Mutating a nanobody against the twitching motility protein PilT

The nanobody covers a mostly helical surface of the twitching motility protein PilT from the PVC group. Leucines and alanines form a hydrophobic patch there, bordered by arginines, polar side chains and a loop carrying an aspartate.

Target sequence: MTAKRFFDTNVVIYAYDDSEPTKQAVARSLLLNAAATATGVISTQVLGEFFHATVVRRSLLTVANARTALRALSRLHVATIPPSLVERAVDLHERFQLRYWDALIIATAKHEGCDEVLSEDLNHGQNYDGVRVTNPFVIVSDASHTP

Starting nanobody: QVQLQESGGGLVQAGGSLRLSCAASGGTFSDYNMAWFRQAPGKAREFAAGITDDGDLTDYEDSVKGRFTISRDNAKNTMYLQMNSLKPEDTAVYYCAADEFAVLNSFRKPSNWAYWGKGTQVTVSS

All structures and binding changes here are computed predictions, not laboratory measurements. Residues are numbered sequentially along each chain, not by an antibody scheme. Each trial mutates the running best, initially the starting nanobody, and is compared with it.

1. Q: Is T52P likely to strengthen binding? A: No, it probably weakens it. Threonine and proline at this CDR2 position both just graze the target's T68, so the contacts do not explain the loss. Proline restricts the backbone and lacks an amide hydrogen, which may not suit this loop.

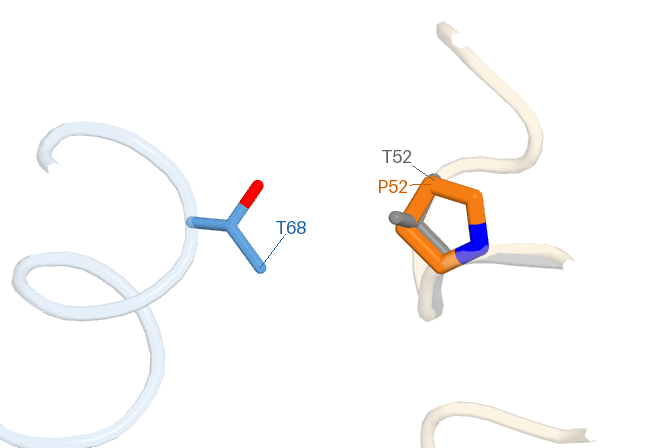
T52P beside target T68, with the old side chain gray, the new one orange and the target's residues blue. Here and below, any dashes link polar atoms that lie close in one sampled model; a bond that most other predictions lack is treated as absent in the text.

2. Q: Does D31H + F101Y compromise recognition of the target? A: Yes, predicted recognition suffers. In CDR1, histidine keeps the packing and backbone hydrogen bond with target R75 but loses the salt bridge. In CDR3, F101 lies against target L31, L32, A35, A72 and L73. Tyrosine loses the A35 contact and trades a backbone hydrogen bond to target Y16 for packing, while binder N105 gains a backbone hydrogen bond to target N65. The lost charge or a hydroxyl in a hydrophobic patch could each be responsible.

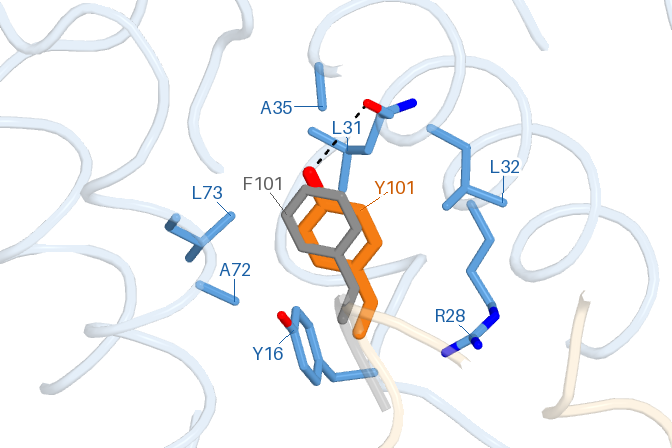
F101Y among target Y16, R28, L31, L32, A35, A72 and L73.

3. Q: Tighter or looser binding after D99Q? A: Much looser, by prediction. D99 in CDR3 forms a salt bridge with target R28, and with neutral glutamine the nanobody cannot be placed reliably on the target. This suggests that the charge pair anchors the loop.

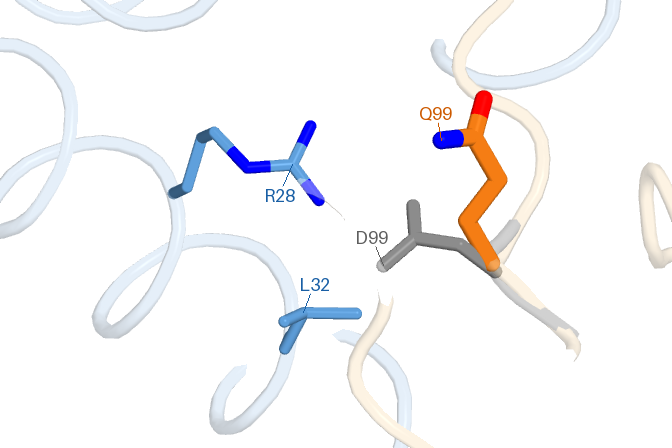
D99Q laid onto the earlier design's pose, with target R28 and L32.

4. Q: Is N112F likely to strengthen binding? A: Yes, likely. This CDR3 position keeps its backbone hydrogen bond to target R28 and now also rests against Q24 and R28. An aromatic ring can cover the hydrocarbon stems of these polar side chains, which plausibly outweighs binder D53's lost packing against target R71. N112F is carried forward.

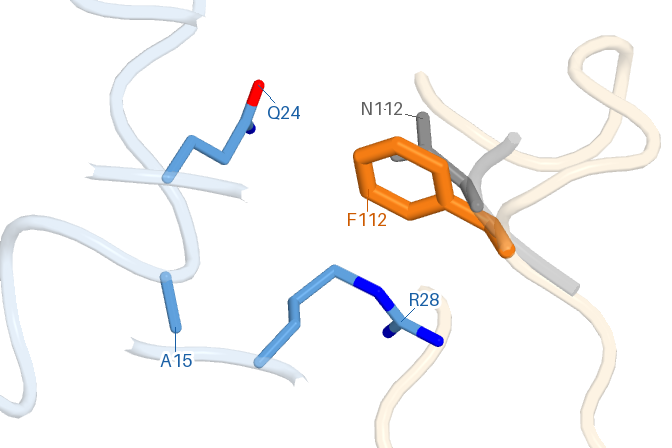
N112F with target A15, Q24 and R28.

5. Q: Does D53V compromise recognition of the target? A: Yes, severely, in the prediction. D53 in CDR2 forms salt bridges with target R71 and R75, whereas valine only brushes R75. Binder D54 and L57 also lose their packing against target R71 and A64, respectively, although binder Q1 gains contact with target A36. Removing the arginines' charge partner is the likely cause.

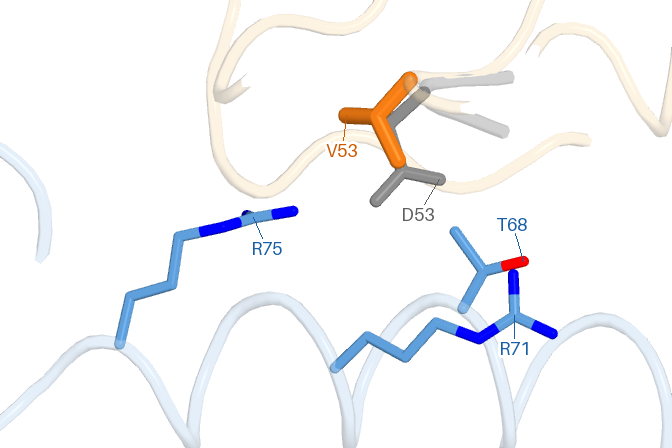
D53V with target T68, R71 and R75.

6. Q: Tighter or looser binding after K109R? A: Tighter, as modelled. Both side chains form a salt bridge from CDR3 to target D18, and elsewhere binder D53 regains its packing against target R71. Arginine's broad guanidinium group may meet the carboxylate with better geometry, though the type of contact is unchanged. K109R joins the running best.

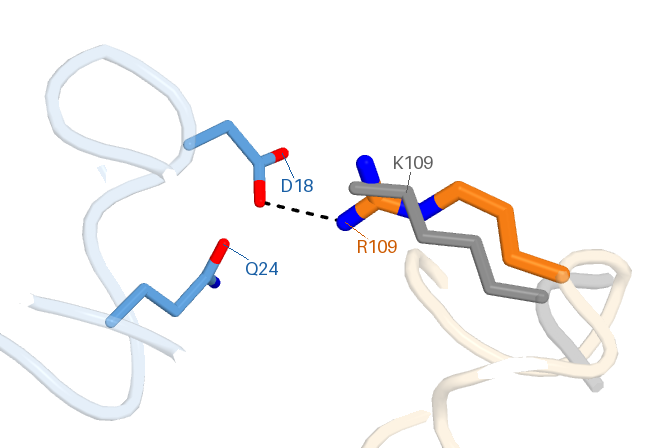
K109R with target D18 and Q24.

7. Q: Is E100L + A114G likely to strengthen binding? A: No, it probably weakens it greatly. Both positions are in CDR3. E100, salt-bridged to target R75 in the starting design, by now only skims A35, A72 and R75, and leucine skims just the alanines. A114 sits against target L32, while glycine makes no lasting contact. Lost packing, extra flexibility or lost negative charge could all contribute.

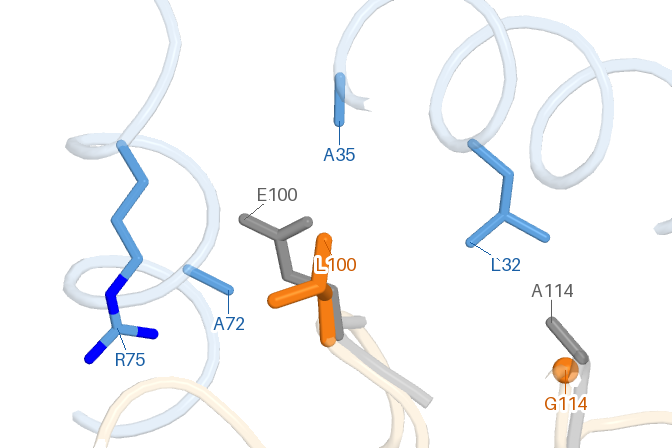
E100L + A114G with target L32, A35, A72 and R75.

8. Q: Does L57I + L104P compromise recognition of the target? A: No, predicted recognition improves. In CDR2, position 57 goes from packing against target A64 to lightly touching A64 and T68. In CDR3, proline gives up L104's backbone hydrogen bond to target N65 but nestles against N65 and T68. Binder N105 also gains packing and a backbone hydrogen bond with N65. Proline may hold the loop in a favorable shape, though neither mutation is tested alone. Both are carried forward.

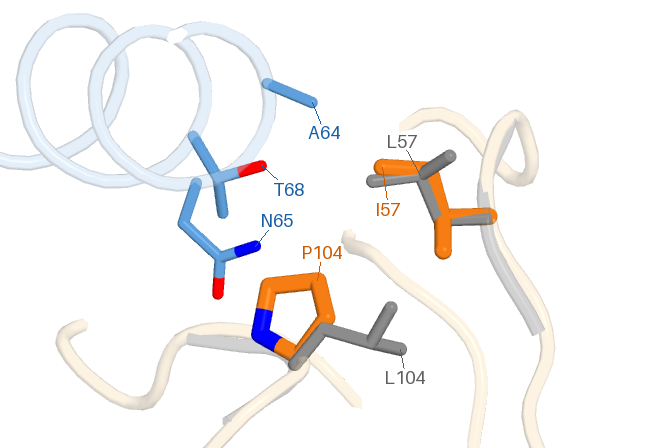
L57I + L104P with target A64, N65 and T68.

9. Q: Tighter or looser binding after P104L + R108Q? A: Far looser, by prediction. Leucine restores its backbone hydrogen bond to target N65 but loses proline's packing against N65 and T68. Binder N105 leaves N65 and bonds to the backbone of target L60 again. Position 108, also in CDR3, has no stable target contact before or after. The result supports a role for proline, although R108Q may act indirectly.

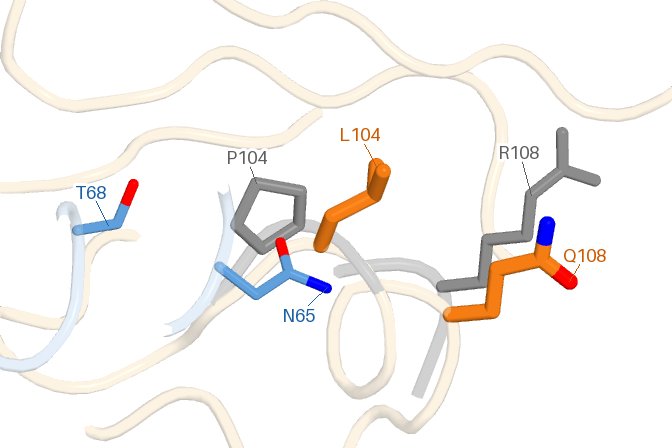
P104L + R108Q with target N65 and T68.

10. Q: Is N33Q + A102V likely to strengthen binding? A: Yes, likely. Before and after, position 33 in CDR1 only grazes target T68, and position 102 in CDR3 only grazes target R28 and T68. The contacts therefore leave the gain unexplained. Both mutations enter the running best.

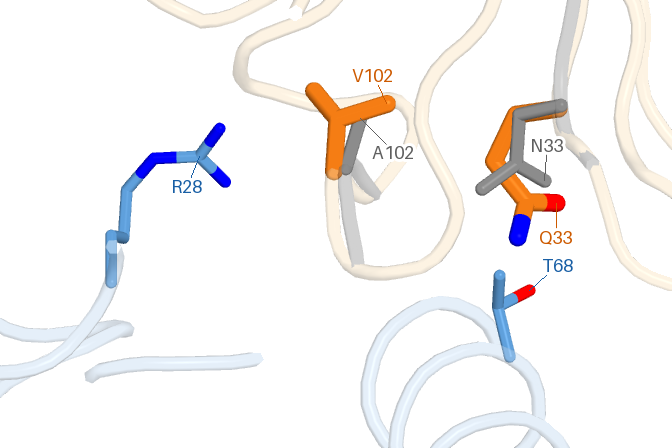
N33Q + A102V with target R28 and T68.

11. Q: Does I57L + F112W compromise recognition of the target? A: Yes, recognition is predicted to weaken. Position 57 remains in faint contact with target A64 and T68. Tryptophan keeps phenylalanine's contacts with target Q24 and R28, and binder S111 adds a backbone hydrogen bond to R28. Nothing in these contacts accounts for the decline, and either mutation could cause it.

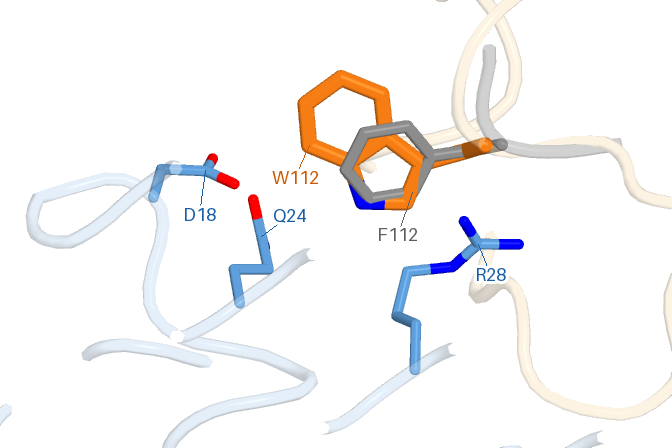
F112W with target D18, Q24 and R28.

12. Q: Tighter or looser binding after N105R + S111E? A: Looser, as modelled. In CDR3, arginine retains N105's packing and backbone hydrogen bond with target N65. It adds hydrogen bonds to the target backbone at Y16 and L60, packing against L61 and a salt bridge with D18. Binder position 111 goes from no lasting contact to brushing target R28. The extra contacts bring no predicted benefit, and do not reveal which mutation is costly.

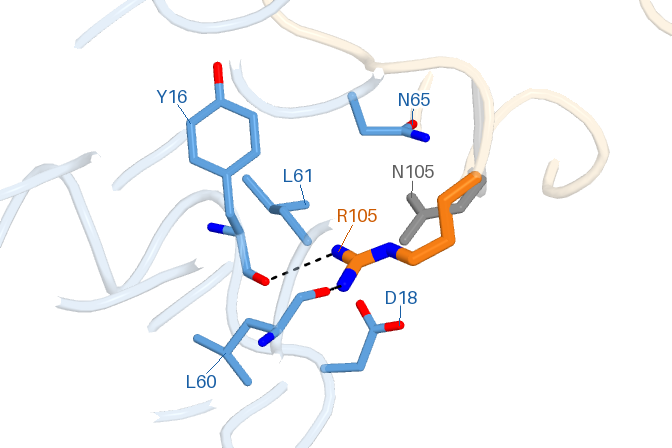
N105R with target Y16, D18, L60, L61 and N65.

13. Q: Is E100P + N105R likely to strengthen binding? A: No, it is probably neutral. Proline replaces E100's glancing contacts with packing against target L32, and binder Q33 settles against target T68. Arginine again bonds to target Y16, D18, L60 and N65, but loses the packing against N65. Gains and costs may cancel, and the running best is unchanged.

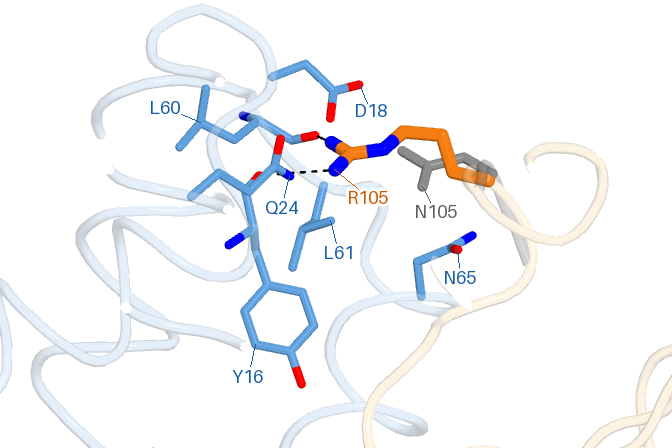
N105R with target Y16, D18, Q24, L60, L61 and N65.

14. Q: Does D31Y + T52V compromise recognition of the target? A: No, predicted recognition is about the same. Tyrosine keeps the packing and backbone hydrogen bond with target R75 but loses the salt bridge, and binder D54 loses its packing against target R71. Where T52 only skims target T68 and R71, valine sits against T68, as binder Q33 now does too. Better packing may offset the lost charge pair. Neither mutation is kept.

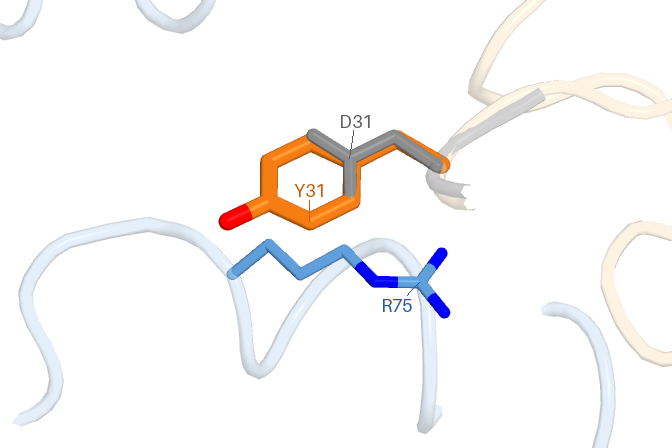
D31Y with target R75.

15. Q: Tighter or looser binding after N105R alone? A: Much looser, by prediction. Arginine keeps the backbone hydrogen bond to target N65 and reaches Y16, D18 and L60, but packing against N65 is lost and the nanobody shifts on the target. The long, positive side chain may crowd a site where binder R109 already pairs with target D18. The milder outcomes of trials 12 and 13 suggest that S111E and E100P each compensate for this cost to some degree.

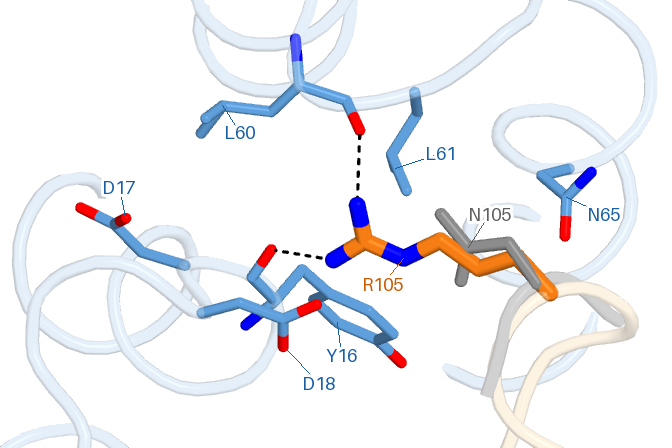
N105R with target Y16, D17, D18, L60, L61 and N65.

16. Q: Is D99K likely to strengthen binding? A: No, it probably weakens it sharply. A positive side chain replaces the salt-bridge partner of target R28, and no trustworthy binding arrangement emerges. Repulsion may contribute, but neutral glutamine is also very costly, so losing the aspartate is the likely common cause.

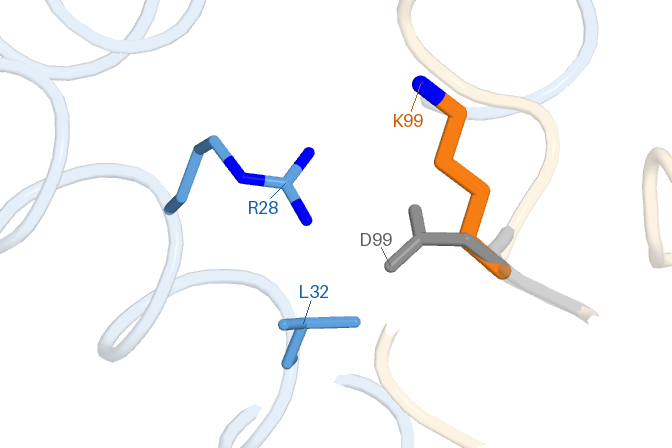
D99K laid onto the earlier design's pose, with target R28 and L32.

17. Q: Does R109H + F112T compromise recognition of the target? A: Yes, predicted recognition falls steeply. Histidine, shorter and mostly neutral, loses the salt bridge to target D18 and makes no stable contact. Threonine keeps the backbone hydrogen bond to target R28 but loses the ring's packing against Q24 and R28. Both losses may matter, and binder F101's new contact with R28 apparently cannot make up for them.

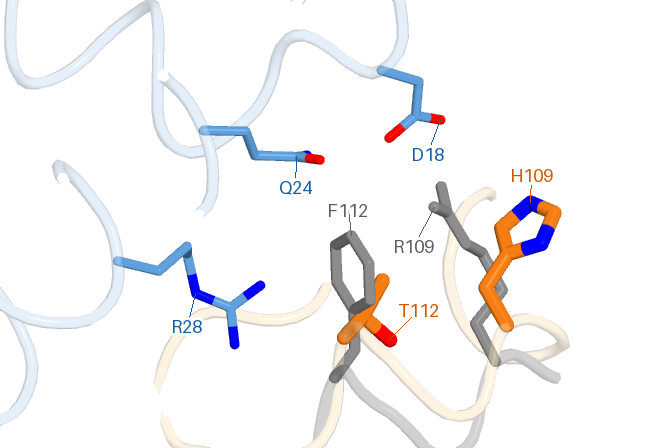
R109H + F112T with target D18, Q24 and R28.

18. Q: Tighter or looser binding after D53P + D54N? A: Far looser, as modelled. In the running best, both CDR2 aspartates lie against target R71 and form salt bridges with it, and D53 also pairs with R75. Without them, the nanobody's placement becomes uncertain. Lost charge would fit the D53V result, though proline may also distort the loop.

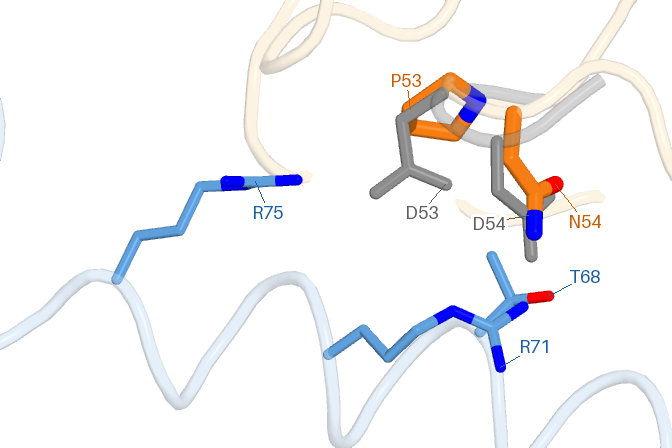
D53P + D54N with target T68, R71 and R75.

The overall best is the design from trial 10, carrying N33Q + L57I + A102V + L104P + K109R + N112F. It is predicted to bind far better than the starting nanobody, and its interface is modelled with confidence.

Final nanobody: QVQLQESGGGLVQAGGSLRLSCAASGGTFSDYQMAWFRQAPGKAREFAAGITDDGDITDYEDSVKGRFTISRDNAKNTMYLQMNSLKPEDTAVYYCAADEFVVPNSFRRPSFWAYWGKGTQVTVSS

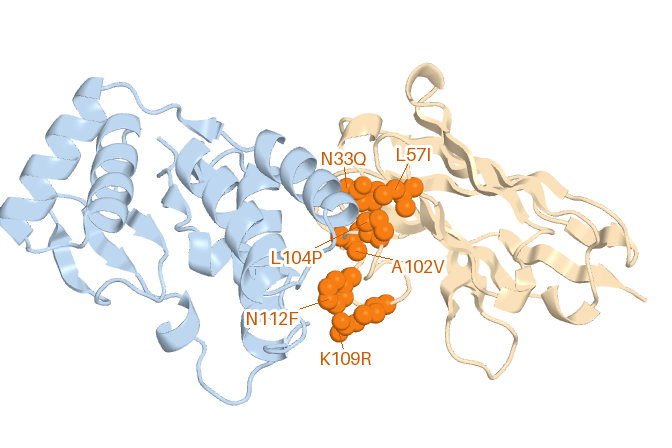
The whole final complex, with the target pale blue, the binder pale orange and the side chains that differ from the start as orange spheres.

The predictions favor a binder that matches the charges around this target's hydrophobic patch. That means aspartate at 99 for target R28, aspartate at 53 and probably 54 for the target's R71 and R75 region, and arginine in preference to lysine at 109 for target D18. Binder D31 also pairs with R75, although that charge appears replaceable when D31Y comes with T52V.

For packing, the favored design places F101 on the hydrophobic patch, V103 against target Y16, N65, T68 and A69, A114 against target L32, and phenylalanine at 112 across target Q24 and R28. Proline at 104 and asparagine at 105 fit around target N65. L57I + L104P and N33Q + A102V are supported only as pairs.

The predictions argue most clearly against removing the negative charge at binder positions 53 or 99, putting proline at 52, or introducing arginine alone at 105, despite its added contacts. Tyrosine at 101, tryptophan or threonine at 112, histidine at 109 and glycine at 114 also merit caution, though each is tested only alongside another mutation.